# Loop mutations in a nanobody designed against a DUF736 domain-containing protein

Target, a DUF736 domain-containing protein: MATIGTFTQTDTGFSGDITTLTINAEKVSIVMVDDGTHENAPTHRVYLGKAEIGAGWAKVSTEKREYLSVKIDDPSLPAPLYARLFADEGGRTHSLIWSRTEDRSSNRSAGARPGRRRQG

Starting nanobody: QWQLVESGGGLVQAGGSLRLSCTASGFTSPIIDMGWYRQTAGNEREWVALITSGGSTTYADSVKGRFTISRDNAKNTVYLQMNSLKPEDTAVYYCTAKARVTSFRAKTYWGQGTPVTVSS

This is the structural model for those sequences.
Amino acid sequence: MATIGTFTQTDTGFSGDITTLTINAEKVSIVMVDDGTHENAPTHRVYLGKAEIGAGWAKVSTEKREYLSVKIDDPSLPAPLYARLFADEGGRTHSLIWSRTEDRSSNRSAGARPGRRRQG
Amino acid sequence: QWQLVESGGGLVQAGGSLRLSCTASGFTSPIIDMGWYRQTAGNEREWVALITSGGSTTYADSVKGRFTISRDNAKNTVYLQMNSLKPEDTAVYYCTAKARVTSFRAKTYWGQGTPVTVSS
């Protein structure tokens, strides 16, 4: 597992950088575009400047830890990049975590559970 | 305990003006945006206006140029200035606030509503 980015919380989501051997993206924004009430719709969109480079889905891990499942897919990439955004200790920063053993089936159903949100 | 307290509704003649206000208190997490919806008898709630914490505003087409949303951040209060009122503006007006409930999720909170009647 590798930390490929560090993000700080903003009013509308998160802002930070993504750094790998081949990626050096600064001022990446992760913007909330849904409050999580839609089934399979993303809850966040990922931008580099004005370019939309991906999406995110709020999820809960098997250990009951909330995270954002992030997919970055852009014409310059040879394949989509999948990672998870977790709150760091203290909640001030968030780490974008990548793993080589990522299970694609766990990501295909992002937001798939029916929401029974009460209004008001 | 959170509260959204609306005021300023009432009876007004067509062509007249009203100013609605809504004060948010008791929220333990940051408020992302505040806004107004309205509902006529037998119909679904209709979005009217929204203001973000950064001050950006958006309006439904039916009220553009007549209604103005504004915010006093020090008082955590949102206002809806309604000018050139028409009988079709008659409705119960609901204040909303979208507030973060986790780092990744937000919830929309609703006021009790304030009735506005525009007589012809």

The modelled site spanned strands and loops of the target. It included hydrophobic residues (Phe14, Met32, Val33, Leu68, Leu85), a polar stretch from Gln9 to Gly13, and the acidic Asp34, Asp35 and Glu66. All structures were predicted, and all binding outcomes were computed from them rather than measured. Each mutant was compared with its parent, the best design up to that point. Numbering is sequential along each chain and follows no antibody scheme.

## F104L/R105W/A106G

This mutant replaced Phe104, Arg105 and Ala106 in the binder's CDR3. Their partners were unknown, because the starting nanobody could not be placed reliably on the target. Predicted affinity fell. The mutant's placement was also uncertain, so no contact explained the loss.

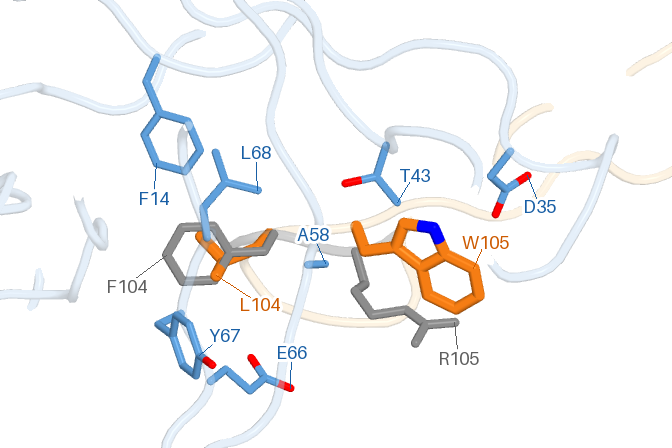
F104L and R105W near target Phe14, Asp35 and Glu66, with old side chains in gray, new ones in orange and target residues in blue. Dashes in these pictures mark polar contacts in a single prediction; the description keeps to bonds found in a majority of the models.

## R100T/R105Y/T108I

Two CDR3 arginines became neutral and Thr108 lost its hydroxyl, none having known partners. The mutant was predicted to bind worse. No dependable pose emerged, although losing positive charge may have been unfavorable against an acidic site.

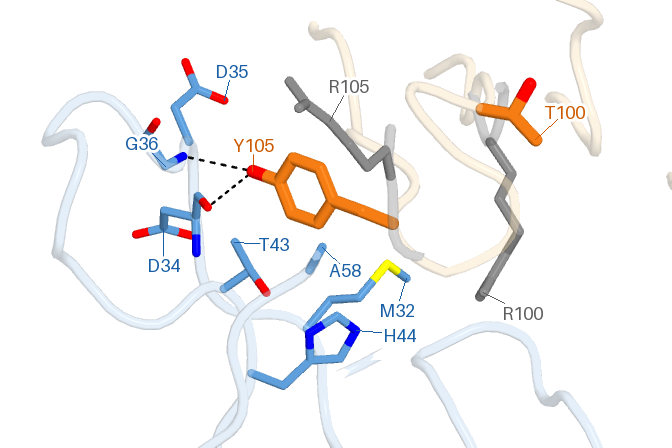
R105Y and R100T near target Met32, Asp34 and Asp35.

## R100Y/T102I/A106D

In the still unplaced CDR3, Arg100 became aromatic, Thr102 hydrophobic and Ala106 acidic. This combination underperformed in silico. Its binding mode remained unresolved, leaving the cause open.

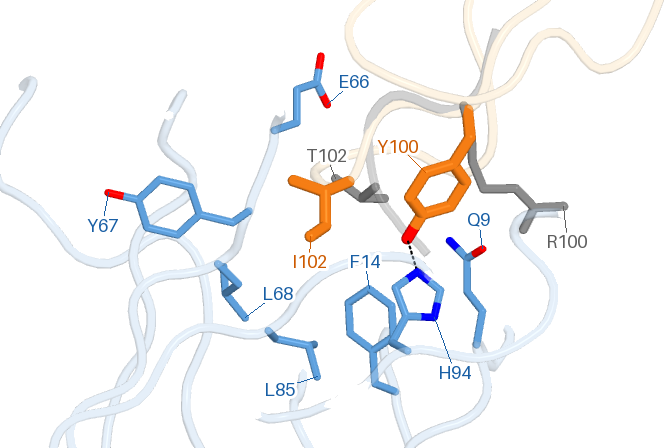
R100Y and T102I near target Gln9, Phe14 and Glu66, with the parent laid onto the mutant's pose.

## S53V/R100N/F104L

Valine replaced Ser53 in CDR2, while Arg100 and Phe104 in CDR3 gave way to smaller residues. None had assignable contacts. Predicted affinity fell, and the model was too uncertain to show why.

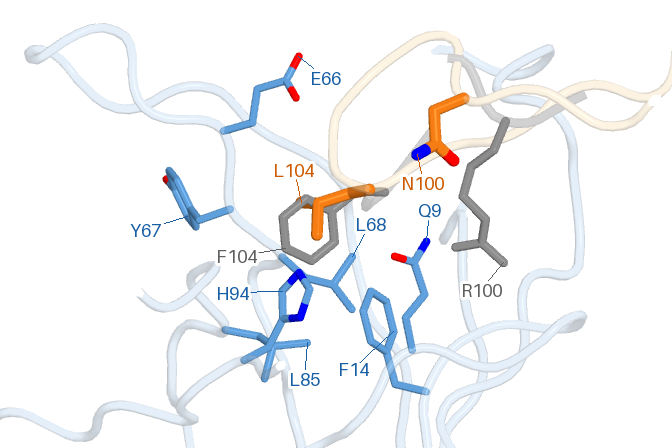
F104L and R100N near target Gln9, Phe14 and Leu85.

## S53E/R100K/R105L

These mutations, also at positions without known partners, added an acid to CDR2, kept the charge at position 100 and removed it at 105. The mutant was predicted to bind worse. It had no reliable orientation, so the reduced net charge was only a possible cause.

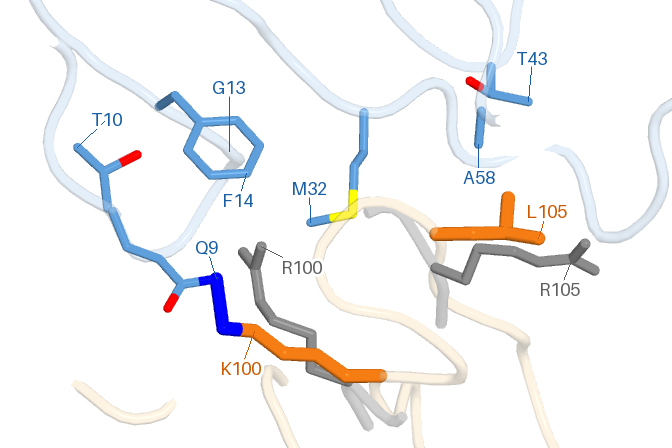
R105L and R100K near target Gln9, Met32 and Ala58.

## S103R/F104W/R105Y

Within the unplaced CDR3, arginine moved from position 105 to 103 and was followed by two large aromatic residues. The mutant underperformed in silico and offered no trustworthy contacts to interpret. The starting nanobody remained the parent.

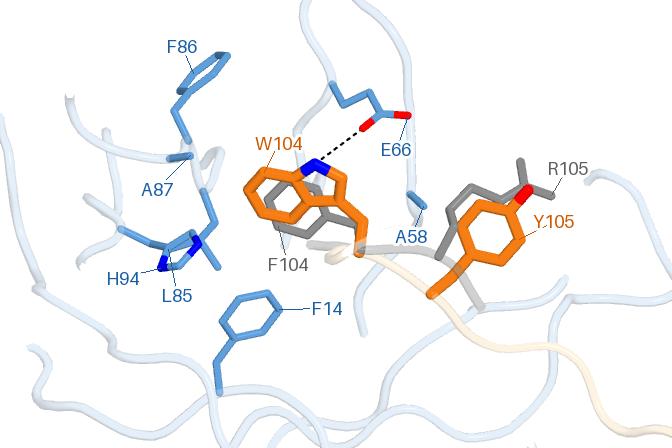
F104W and R105Y near target Phe14, Glu66 and Leu85.

## P30N/K98L/S103A

Asparagine replaced Pro30 in CDR1, while Lys98 and Ser103 in CDR3 became nonpolar. The old residues had no established partners. Predicted affinity rose sharply, and this mutant became the parent.

The nanobody now adopted a defined pose. Its Asn30 lay against target Asp11 and hydrogen-bonded to both the side chain and the backbone. Binder Leu98 rested on target Val33, Asp34 and Asp35, and Ala103 grazed target Gln9, Phe14, Met32 and His94. Asparagine can donate hydrogen bonds where proline cannot, and leucine is easier to bury than lysine. Either may have helped, but the three mutations were not tested separately.

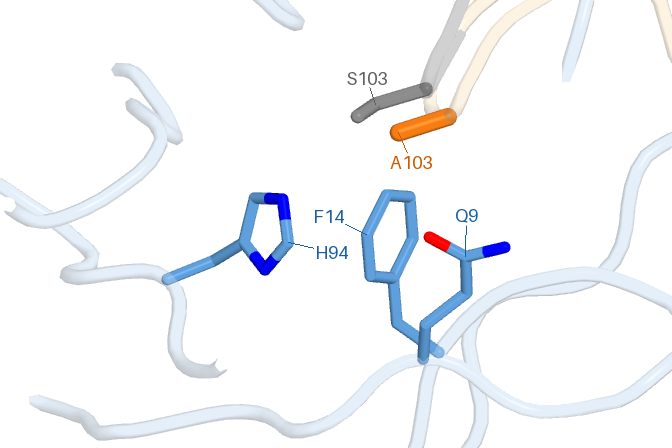
S103A near target Gln9, Phe14 and His94.

## S29G/D33N/V101I

Binder Ser29 in CDR1 and Val101 in CDR3 had no persistent target contacts, whereas Asp33 in CDR1 formed a salt bridge with target Arg117. With all three replaced, the mutant was predicted to bind better and was carried forward as the parent.

Gly29 and Ile101 likewise found no lasting partner, and binder Asn33 only brushed target Val33. The contacts did not explain the gain, which came despite the lost salt bridge. Removing a negative charge near target Asp34 and Asp35 may have contributed, as may a change in loop shape.

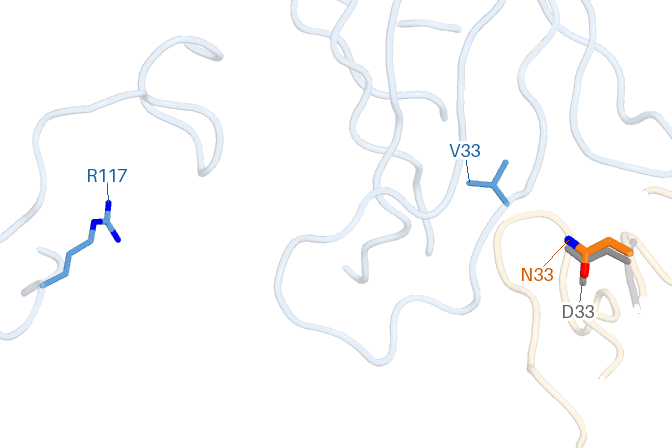
D33N with target Val33 and Arg117.

## I32T/R100H/R105G

In the parent, CDR1 Ile32 lay against target Thr12 and Met32. Binder Arg100 contacted target Gln9 and Met32 and hydrogen-bonded to the backbone of Thr10, Asp11 and Gly13. Binder Arg105 bonded to the backbone of target Asp35 and rested on Ala58 and Glu66.

Replacing the three made predicted affinity fall steeply, and the defined pose was lost. Histidine and glycine probably could not reproduce the reach and hydrogen bonding of arginine, while threonine offered less nonpolar surface than isoleucine.

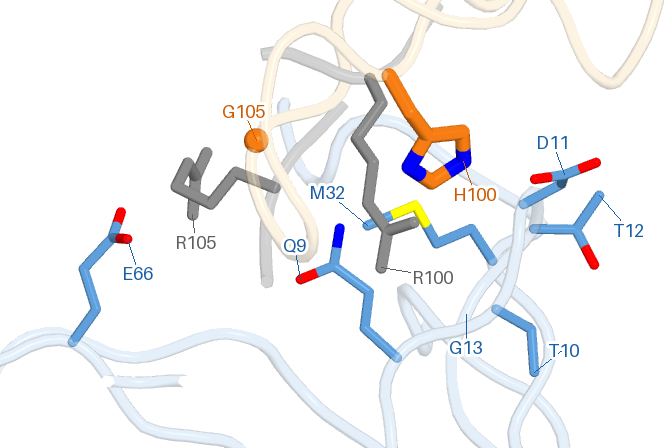
R100H and R105G near target Thr10, Asp11, Gly13 and Glu66, with the mutant laid onto the parent's pose.

## S53G/L98Y/F104N

Of the three binder residues replaced, Ser53 only grazed target Thr12, and Leu98 covered target Val33 to Asp35. Phe104 sat among target Phe14, Glu66, Tyr67, Leu68, Leu85, Phe86 and His94. The mutant was predicted to bind far worse and could not be placed reliably. A small, polar asparagine probably filled that largely hydrophobic patch poorly, and tyrosine may have been too bulky at position 98.

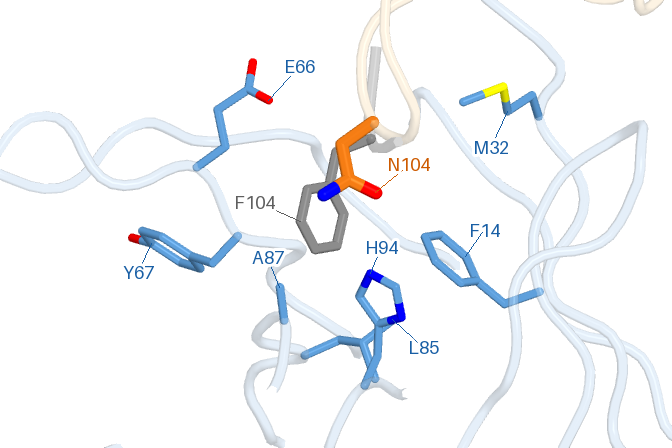
F104N near target Phe14, Tyr67, Leu85 and His94, with the mutant laid onto the parent's pose.

## L98N/T102Y/R105F

Binder Leu98, beside target Val33 to Asp35, became polar. Aromatic residues replaced Thr102 and Arg105, which had hydrogen-bonded to target Glu66 and the Asp35 backbone, respectively. The mutations were predicted to destabilize the complex greatly, leaving no dependable pose. Large rings may have been poor substitutes for the original donors beside these acidic residues.

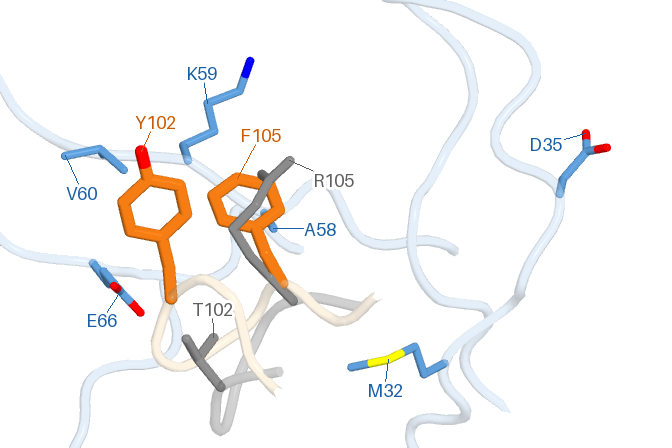
R105F and T102Y near target Asp35, Ala58 and Glu66.

## F104Y/R105F/A106L

Binder Phe104 gained a hydroxyl within the hydrophobic patch, and Arg105 lost its charge beside target Glu66. Ala106, in light contact with target Met32 and Asp35, was enlarged. This mutant underperformed by a wide margin in silico. Its placement was uncertain, but phenylalanine could not have kept the side-chain interactions of Arg105, and crowding at 104 or 106 was also plausible.

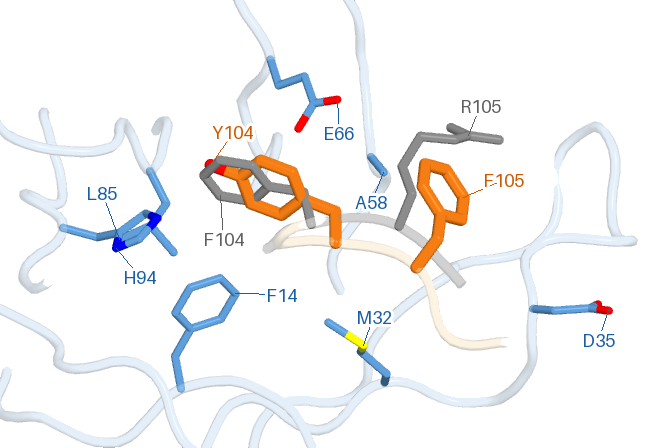
F104Y and R105F near target Phe14, Asp35, Glu66 and Leu85.

## N30P/L98K/T102S

Binder Asn30, bonded to target Asp11, and Leu98, against target Val33 to Asp35, reverted to their starting identities. Thr102, on target Glu66, lost its methyl group. Predicted affinity fell sharply.

Pro30 made no lasting contact, and Lys98 only skimmed target Met32, Val33 and Asp34, although Ser102 kept the bond to Glu66. Elsewhere, binder Ile32 parted from target Thr12 and Phe104 from Phe86, and Thr108 lost a hydrogen bond to target Asp35. The mutations therefore seemed to loosen the interface beyond their own positions.

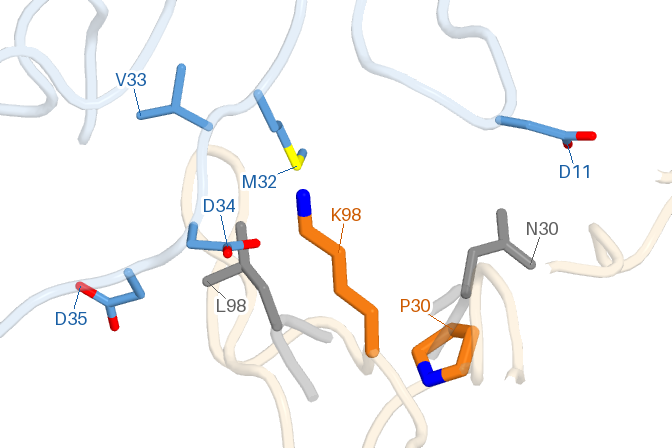
L98K and N30P near target Asp11, Val33 and Asp34.

## I32G/F104M/T108A

This mutant removed the Ile32 side chain from beside target Thr12 and Met32 and exchanged the Phe104 ring in the hydrophobic patch for methionine. It also shortened Thr108, whose backbone and side chain both bonded to target Asp35. It was predicted to bind much worse, with no reliable orientation. The combined loss of nonpolar surface and a hydroxyl was a likely cause.

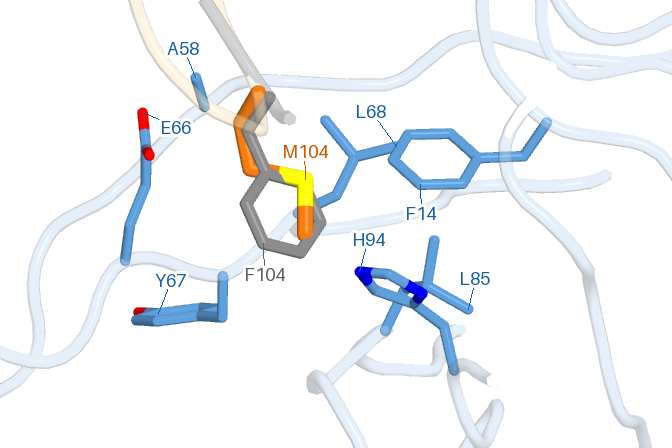
F104M near target Phe14, Tyr67, Leu68 and Leu85.

## N30P/A103S/K107E

Proline replaced binder Asn30 at target Asp11, and serine replaced Ala103, which lightly touched target Gln9, Phe14, Met32 and His94. CDR3 Lys107, at the edge of target Asp35, became acidic. A large fall in predicted affinity followed.

Pro30 still contacted Asp11 but made no hydrogen bond, Ser103 bonded to Gln9, and Glu107 had no steady partner. Binder Thr108 traded a bond to target Asp35 for one to Asp34, while Leu98 and Thr102 lost their packing against Asp35 and Glu66, respectively. Repulsion between Glu107 and the target's acidic loop may have contributed, and the new hydrogen bonds evidently did not compensate.

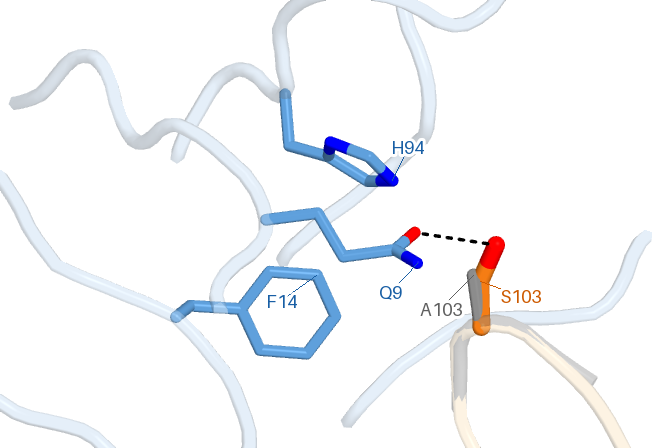
A103S near target Gln9, Phe14 and His94.

## L98K/A103S/K107S

Lysine replaced binder Leu98 on target Val33 to Asp35. Serines replaced Ala103, near target Gln9 and Phe14, and Lys107, near target Asp35. The mutant was predicted to bind far worse.

Lys98 hydrogen-bonded to the Val33 backbone in place of the broader leucine contact. Ser103 kept only glancing contacts, and Ser107 had no persistent one. Binder Asn30 also lost its packing against target Asp11, as did Ile32 against Thr12 and Met32. The result fitted a preference for leucine at 98, although no mutant isolated that position.

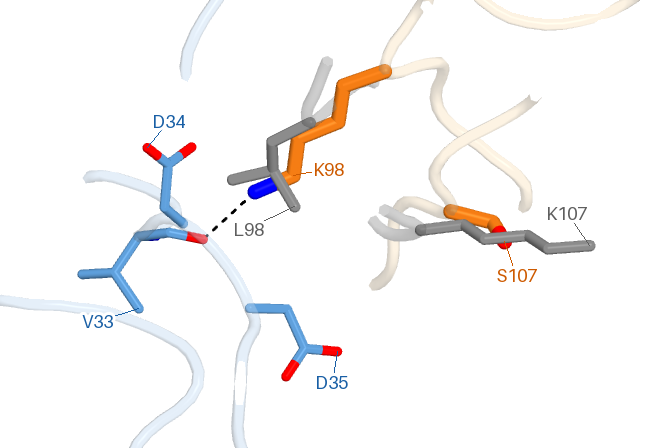
L98K and K107S near target Val33, Asp34 and Asp35.

## The best design and the target's preferences

The best design combined P30N/K98L/S103A with S29G/D33N/V101I: QWQLVESGGGLVQAGGSLRLSCTASGFTGNIINMGWYRQTAGNEREWVALITSGGSTTYADSVKGRFTISRDNAKNTVYLQMNSLKPEDTAVYYCTALARITAFRAKTYWGQGTPVTVSS

It was predicted to bind far better than the starting nanobody, with moderate confidence in the modelled interface.

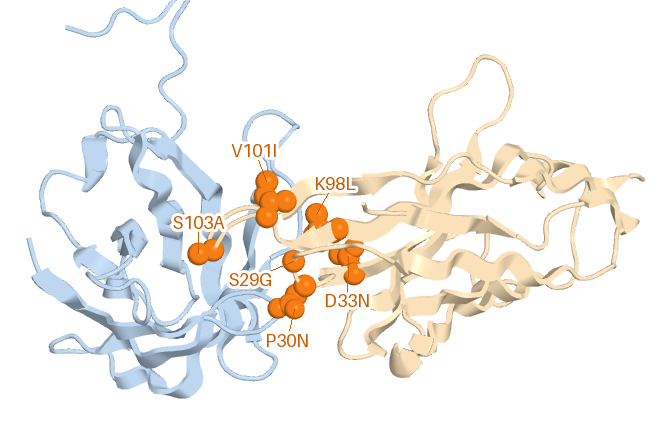
The whole final complex, with the target in pale blue, the binder in pale orange and side chains that differ from the start as orange spheres.

The predictions favored an interface carried mainly by CDR3, although preferences at single positions were inferred from grouped mutations. Nonpolar contact came from binder Phe104 in the patch around target Phe14 and Leu85, Leu98 on target Val33 to Asp35, and Ile32 on target Thr12 and Met32. Hydrogen-bond donors supplied the rest: long arginines at 100 and 105 reached the target backbone, small threonines at 102 and 108 met target Glu66 and Asp35, and Asn30 engaged target Asp11.

The predictions disfavored combinations that replaced Phe104 or either arginine, shrank Ile32, put proline at 30, or placed a charged, polar or aromatic residue at 98. They also suggested avoiding added negative charge near target Asp34 and Asp35.